The starting design is an antibody Fv modelled against a DUF4290 domain-containing protein from the Bacteroidota/Chlorobiota group. Its light chain lies mainly against the target's helices, while its heavy chain reaches neighboring loops. All structures and binding effects here are computed, and none has been tested experimentally.

Target: MSYDRDILDRKVGRNAQLFAQAIARLDTARARFPYLRILVCLIEKAHPEWTRPEPRPRRVARLAEKMSGGALCPEEVAAVAQARDDERSPRSNGQKVKR

Starting design: VH: QVQLQQSDAELVKPGASVKISCKASGYTFTNHQIHWAKQKPEQGLEWIGYIRPDDGNTKYNEKFKGKATLTADKSSSTAYMQLNSLTSEDSAVYFCKRSDDDHWGQGTTLTVSS VL: DIQMTQSPASLSVSVGETVTITCRASENINYVLAWYQQKQGKSPQLLVYAANILADGVPSRFSGSGSGTQYSLKINSLQSEDFGSYYCQHFFSLPETFGGGTRLEIK

Co-folded model of the target and the binder:
């Protein structure tokens, strides 16, 4: 096992990096999906400042790729982040949901 | 800069085998799956399978089991696809790509002719 | 296996028009879908990933949308360089599958 003392993002931490690497070993996006939802949640909570102008799913995906040493597909992670955004975003026209 | 360089076009006879190479550069080869796809003229793209170069794990589309064999050589950062028992139905352009969908090889044209 | 049904198969339009291409998946693919443009004789080039995120360098006249089983690619104000073939692909499960493609011809 490679000993990795480098923390790529201090707000997310070493355990999340190890989690990202373990997720990447699963064979399909379907298998990874529930775990990537957790990882994305951790990244998003650690980075509440990530807003415009760049889409948050892209920023989350970039960090997840780095945390996994390149093993996670950023396009897949961005899809998971997009799915979470849609679940959390208000869908009713003309009504705001406080967050 | 990520590049996937495929081997040259092949002209082969029915019944033969061919091995197409996909040489990767600009990234850590063992960090990404290499996927393969087939494209016949006017028939679109078909996914063949992937290999994980780190441990050699492969997954195949059932349609290509027995036809295609995927391997990888970590020392040369090269993935290979062997196609066996060739027929005219195997005439196509074959692509390798990284799992991130943003990086494709240039394609290798295979022509199976009597 | 998840099937991708892409429509239309071909389309002839004029420069400046707006085009919409659709892909339907036989089951939920949770935004795990990409759109590609392919010029004759070339490898596919990524346009959109995660259903609606533009790849780097792709003009803003391209946009993706959809969720669940229904996804679309829209090209506003079509340009002459946009002719070619377009494909969707899911990679949510194995086998990964492509839509049948859309050949876009300039009238």
């Amino acid at each position: 096992m490679s000993y990795d003392r480098d923390i790529l993002d201090r707000k997310v931490g070493r355990n999340a990096q190890l989690f990202a690497q373990a997720i990447a070993r699963l064979d399909t996006a379907r298998a990874r999906f529930p775990y990537l939802r957790i990882l994305v949640c951790l990244i998003e909570k650690a980075h509440p400042e990530w807003t415009r102008p760049e889409p948050r799913p892209r920023r989350v995906a970039r960090l997840a790729e780095k945390m996994s040493g390149g093993a996670l597909c950023p396009e897949e992670v961005a899809a998971v982040a997009q799915a979470r955004d849609d679940e959390r975003s208000p869908r009713s026209n003309g009504q705001k949901v406080k967050r | 800069q990520v590049q996937l360089q495929q081997s040259d076009a092949e002209l082969v006879k029915p019944g033969a085998s061919v091995k197409i190479s996909c040489k990767a550069s600009g990234y850590t080869f063992t960090n990404h799956q290499i996927h393969w796809a087939k494209q016949k003229p006017e028939q679109g793209l078909e996914w063949i399978g992937y290999i994980r170069p780190d441990d050699g794990n492969t997954k195949y589309n059932e349609k290509f089991k027995g036809k295609a064999t995927l391997t990888a050589d970590k020392s040369s950062s090269t993935a290979y696809m062997q196609l066996n028992s060739l027929t005219s139905e195997d005439s196509a352009v074959y692509f390798c790509k990284r799992s991130d969908d943003d990086h494709w090889g240039q394609g290798t044209t295979l022509t199976v002719s009597s | 296996d998840i099937q991708m049904t892409q429509s239309p198969a071909s389309l002839s339009v004029s420069v400046g028009e707006t085009v919409t291409i659709t892909c339907r998946a036989s089951e939920n693919i949770n935004y795990v879908l990409a759109w590609y443009q392919q010029k004759q004789g070339k490898s596919p080039q990524l346009l959109v990933y995660a259903a609606n995120i533009l790849a780097d360098g792709v003009p803003s006249r391209f946009s993706g949308s959809g969720s669940g089983t229904q996804y679309s690619l829209k090209i506003n104000s079509l340009q002459s360089e946009d002719f070619g073939s377009y494909y969707c692909q899911h990679f949510f499960s194995l086998p990964e599958t492509f839509g049948g493609g859309t050949r876009l011809e300039i009238k």

H: and L: mark the binder's heavy and light chains, each numbered sequentially. Unprefixed residues belong to the target. The baseline is the best design so far.

## Mutant 1

H:Tyr50 grazes Asp27, H:Arg52 salt-bridges it, L:Tyr49 hydrogen-bonds to Arg58, and L:Phe92 rests against Ala29, Arg30 and Phe33. What happens with serine, leucine, glutamate and leucine in their respective places?

Result: A large predicted loss, with no reliable placement on the target. Removing several contacts together probably contributes.

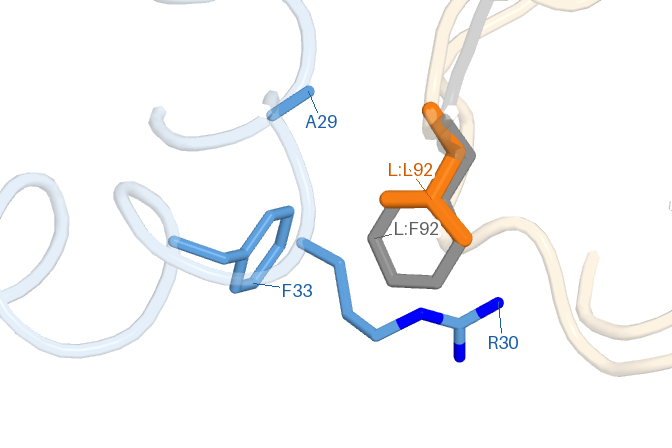
Leucine in place of L:Phe92 near Ala29, Arg30 and Phe33 (old side chain gray, new orange, target blue). These views use one predicted model apiece and draw its polar contacts as dashes; the text counts only contacts that most of the models share.

## Mutant 2

L:Tyr31 lies along Ala79, Gln82 and Ala83 and hydrogen-bonds to Asp86, while L:Phe91 contacts Glu76. How do arginine and valine fare in their respective places?

Result: Predicted affinity is lower. Arginine salt-bridges Asp86, but this apparently cannot offset reduced packing and lost light-chain bonds to Arg58.

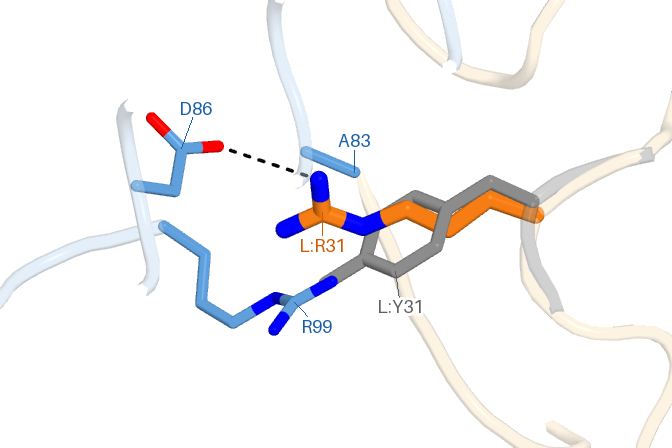
Arginine in place of L:Tyr31 near Ala83 and Asp86, with the old binder overlaid on the new pose.

## Mutant 3

H:Asp100 skims Cys73, L:Asn30 meets Phe33, L:Tyr31 bonds to Asp86, and L:Ser93 brushes Arg30. What if proline, tyrosine, leucine and isoleucine take their respective places?

Result: The set is predicted to be harmful. Proline and isoleucine add packing, but losing the Asp86 hydrogen bond may cost more.

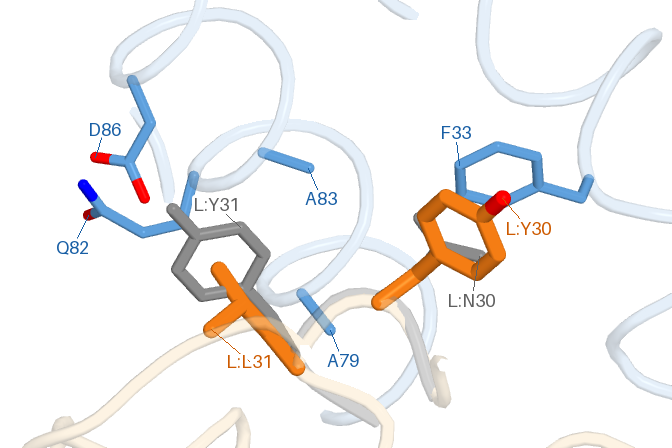
Leucine in place of L:Tyr31 and tyrosine in place of L:Asn30, near Phe33 and Asp86.

## Mutant 4

What follows from isoleucine in place of L:Phe91, which contacts Glu76, and tyrosine in place of L:Phe92, which contacts Ala29, Arg30 and Phe33?

Result: Predicted affinity is much lower. Tyrosine keeps those contacts, while isoleucine leaves Glu76. The added hydroxyl or isoleucine's branching near the backbone may fit poorly.

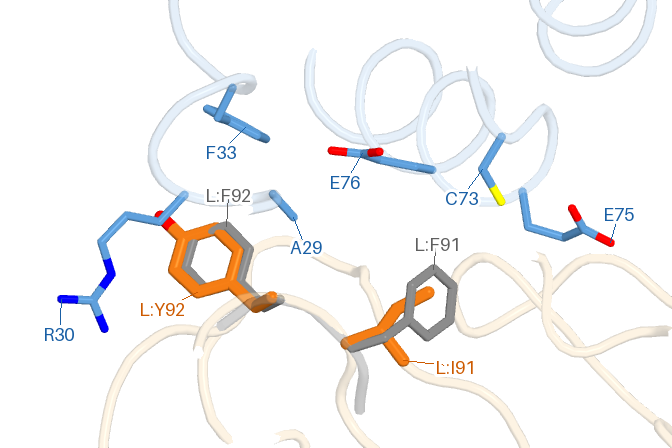
Tyrosine in place of L:Phe92 and isoleucine in place of L:Phe91, near Phe33 and Glu76.

## Mutant 5

H:His32 bonds to Gly70's backbone, H:Asp100 grazes Cys73, L:Ala50 meets Ala78 and Ala79, and L:Phe92 touches Phe33. What about serine, tyrosine, leucine and aspartate in their respective places?

Result: This is predicted to be strongly deleterious, and the binding mode becomes uncertain. Aspartate probably suits the nonpolar Ala29 and Phe33 poorly.

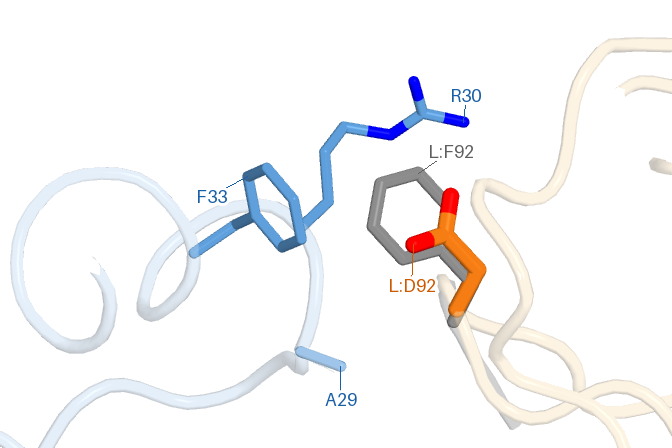
Aspartate in place of L:Phe92, overlaid on the earlier pose near Ala29 and Phe33.

## Mutant 6

What comes of serine in place of L:Phe92, against Phe33, and valine in place of L:Leu94, against Thr28?

Result: A large predicted loss, without a dependable model of the complex. Both side chains shrink, plausibly leaving this patch uncovered.

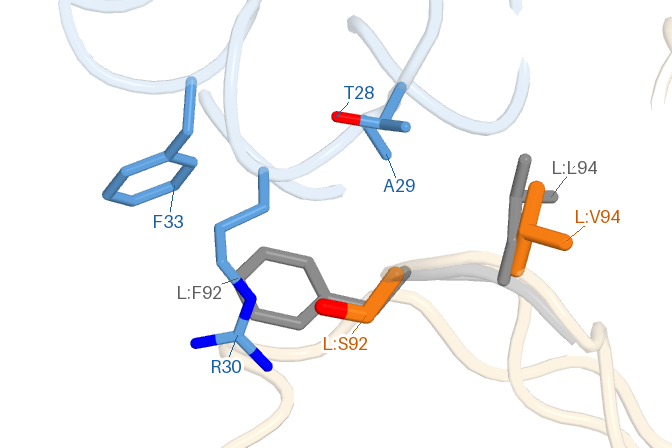
Serine in place of L:Phe92 and valine in place of L:Leu94, near Thr28 and Phe33.

## Mutant 7

L:Ala50 sits against Ala78 and Ala79, and L:Phe92 against Phe33. How do lysine and leucine do in their respective places?

Result: Predicted affinity is far lower, and no clear pose emerges. Lysine may crowd the helix, and leucine may poorly mimic a flat ring.

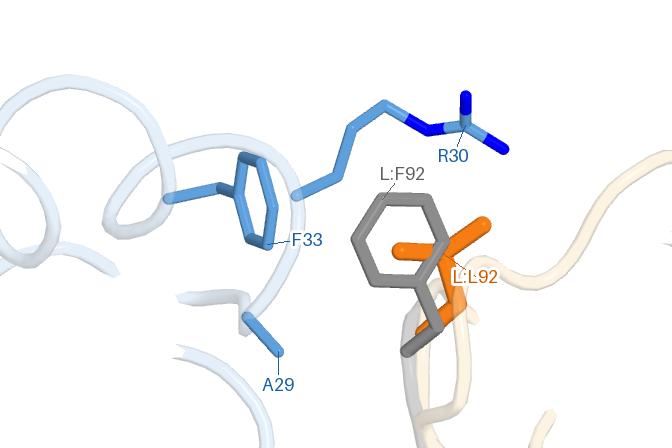
Leucine in place of L:Phe92, overlaid on the earlier pose near Arg30 and Phe33.

## Mutant 8

What about leucine in place of L:Val32, which touches Ala79, with asparagine in place of L:Phe92, which touches Phe33?

Result: The pair is predicted to be very harmful, leaving the interface unresolved. A small polar amide likely cannot reproduce aromatic packing.

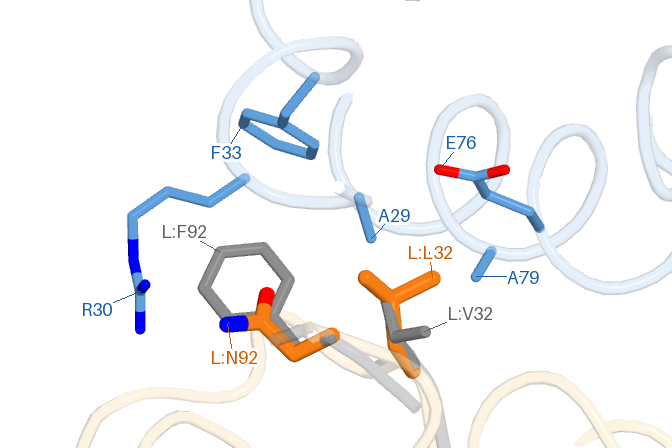
Asparagine in place of L:Phe92 and leucine in place of L:Val32, near Phe33 and Ala79.

## Mutant 9

H:Tyr50 and H:Asn57 brush Asp27, while L:Asn30 and L:Phe92 contact Phe33. What if tryptophan, lysine, methionine and glycine take their respective places?

Result: A large predicted loss, with no trustworthy pose. Glycine removes the ring and may loosen the loop whose backbone bonds to Ala29 and Arg30.

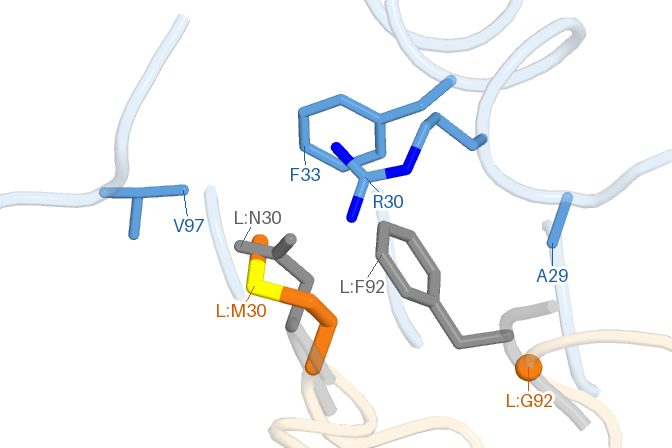
Glycine in place of L:Phe92 and methionine in place of L:Asn30, near Arg30 and Phe33.

## Mutant 10

H:Asn31 bonds to Gly69's backbone, H:Arg52 to Asp27 and Arg25's backbone, and L:Tyr49 to Arg58, while L:Ser93 skims Arg30. How do glycine, lysine, valine and tyrosine fare in their respective places?

Result: Predicted affinity is much lower, and the binder cannot be placed reliably. Lost hydrogen-bonding groups may matter, even though lysine preserves the charge.

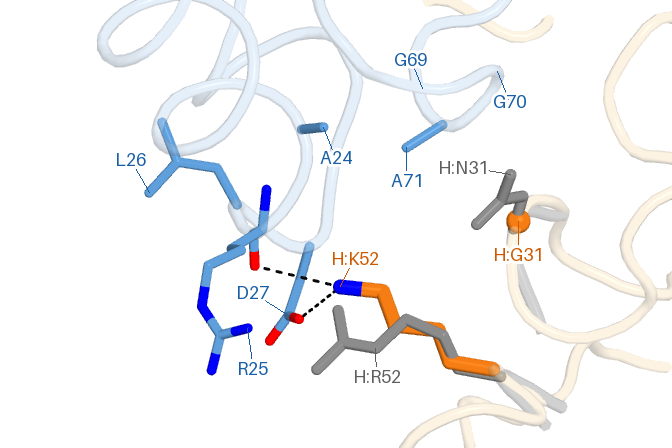
Lysine in place of H:Arg52 and glycine in place of H:Asn31, near Asp27 and Gly69.

## Mutant 11

What happens with tryptophan in place of L:Tyr31, which bonds to Asp86, and proline in place of L:Leu94, which touches Thr28?

Result: A predicted loss. Both keep their packing partners, so the missing Asp86 hydrogen bond or proline's rigidity may be responsible.

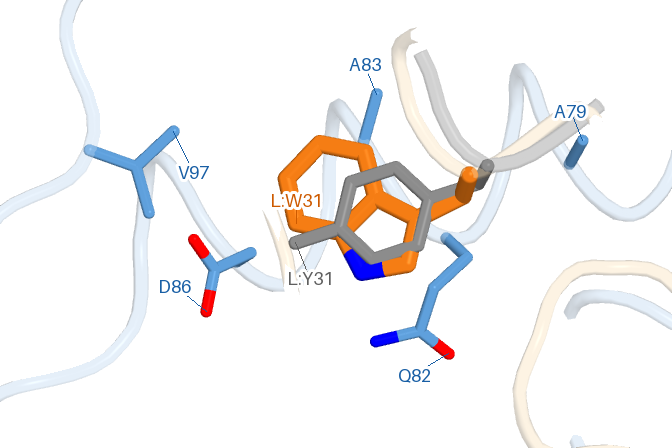
Tryptophan in place of L:Tyr31, near Gln82 and Asp86.

## Mutant 12

H:Ser99 only grazes Cys73, and L:Val32 contacts Ala79. What do tyrosine and phenylalanine do in their respective places?

Result: A predicted gain, and both enter the baseline. Tyrosine hydrogen-bonds to Arg32 and lies against Cys73 and Glu76. Phenylalanine reaches Ala29, Phe33, Glu76, Ala79 and Val80. The rings probably fill unused space, though neither is tried alone.

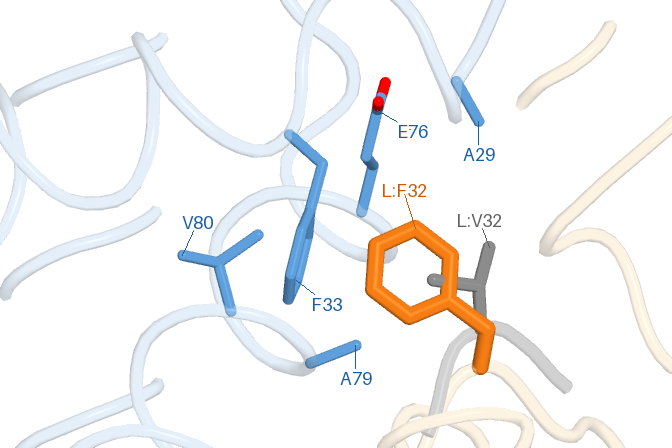
Phenylalanine in place of L:Val32, near Phe33, Ala79 and Val80.

## Mutant 13

What about tyrosine in place of L:Glu27, now scarcely touching Arg30, and isoleucine in place of L:Asn30, against Phe33?

Result: The pair is predicted to be strongly deleterious. Tyrosine bonds to Arg30 and isoleucine adds contact with Arg99, while L:Asn52's bond to Gln82 and some heavy-chain packing disappear. These shifts do not readily explain the size of the loss.

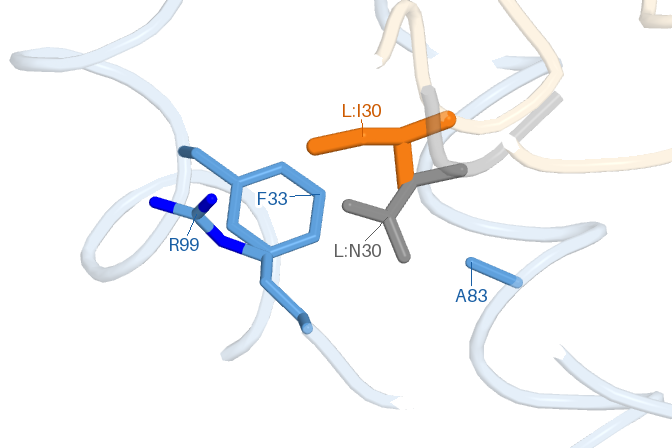
Isoleucine in place of L:Asn30, near Phe33 and Arg99.

## Mutant 14

H:Asp100 sits near the likewise negative Glu75, and H:Asp101 has no steady target contact. What follows from serine and histidine in their respective places?

Result: Predicted affinity is higher, and both substitutions carry forward. The new residues only brush Cys73 and Glu75, which suggests that the benefit is reduced charge repulsion.

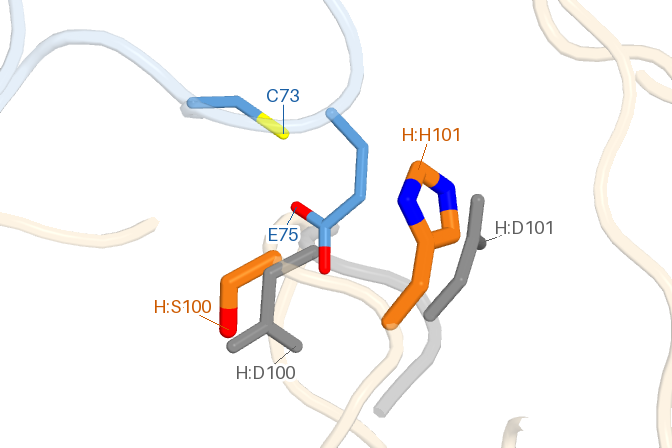
Serine in place of H:Asp100 and histidine in place of H:Asp101, near Cys73 and Glu75.

## Mutant 15

H:Asn57 bonds to Asp27, L:Tyr31 lies along the Asp86 helix, L:Phe32 spans Phe33 and Ala79, and L:Phe91 contacts Glu75 and Glu76. What if threonine, lysine, valine and leucine take their respective places?

Result: The set is predicted to be beneficial and becomes the baseline, restoring L:Val32. Lysine salt-bridges Asp86 and lies against Gln82, while the other three lose contacts. H:Arg52 trades its Arg25 and Asp27 bonds for the backbones of Ala24 and Leu26. Arginine also bridges Asp86 in mutant 2, so that bridge alone is an unlikely explanation.

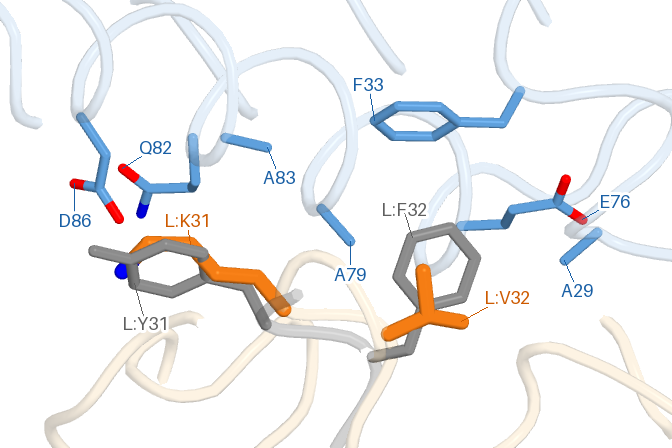
Lysine in place of L:Tyr31 and valine in place of L:Phe32, near Ala79, Gln82 and Asp86.

## Mutant 16

H:Tyr99 bonds to Arg32 and Glu76 and covers Cys73, while L:Asn30 meets Phe33. How do glycine and leucine fare in their respective places?

Result: A large predicted loss. Leucine still meets Phe33, but glycine hardly reaches Cys73, making the missing tyrosine a plausible cause. Losing the asparagine may also matter.

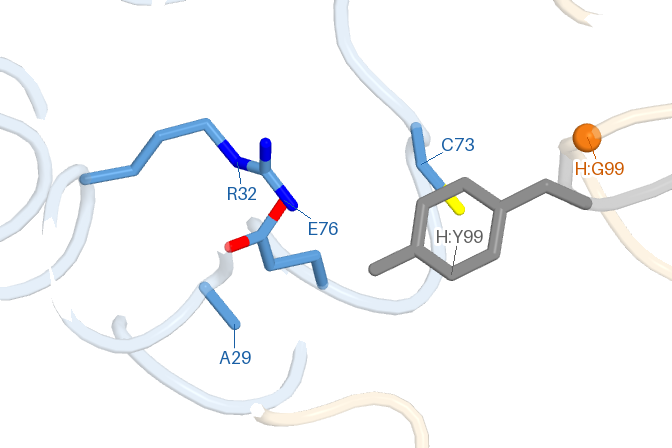
Glycine in place of H:Tyr99, near Arg32, Cys73 and Glu76.

## What the target wants

Mutant 15 is the best overall, with predicted affinity far higher than the start's. It carries H:Thr57, H:Tyr99, H:Ser100, H:His101, L:Lys31 and L:Leu91, and its interface is modelled with confidence.

Final design: VH: QVQLQQSDAELVKPGASVKISCKASGYTFTNHQIHWAKQKPEQGLEWIGYIRPDDGTTKYNEKFKGKATLTADKSSSTAYMQLNSLTSEDSAVYFCKRYSHDHWGQGTTLTVSS VL: DIQMTQSPASLSVSVGETVTITCRASENINKVLAWYQQKQGKSPQLLVYAANILADGVPSRFSGSGSGTQYSLKINSLQSEDFGSYYCQHLFSLPETFGGGTRLEIK

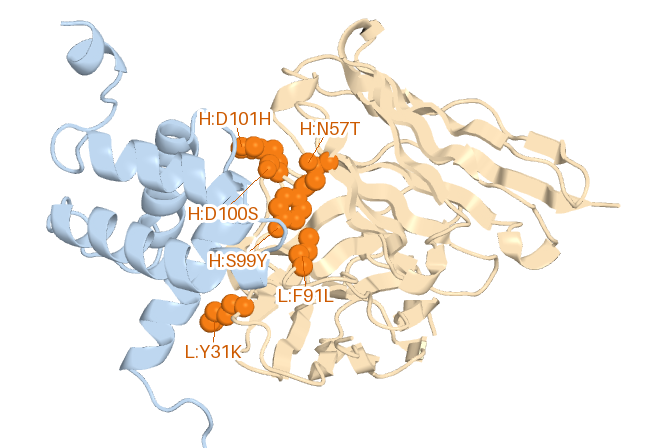
The final complex, with the target pale blue, the binder pale orange and side chains differing from the start as orange spheres.

The predictions favor L:Phe92 against Ala29, Arg30 and Phe33, and H:Tyr99 supplying both a ring and hydrogen bonds between Arg32 and Glu76. They favor nonacidic residues at H:100 and H:101, near Glu75. Elsewhere the best model pairs opposite charges: L:Lys31 with Asp86, L:Glu27 with Arg30, H:Lys59 with Asp27, and H:Asp54 and H:Asp55 with Arg25. Small nonpolar L:Val32 and L:Ala50 suffice against Ala79.

The predictions argue against replacing L:Phe92, L:Asn30, L:Tyr49 or H:Arg52, and against valine or isoleucine at L:91, although each such substitution appears only alongside others. Extra contacts alone do not ensure a predicted gain.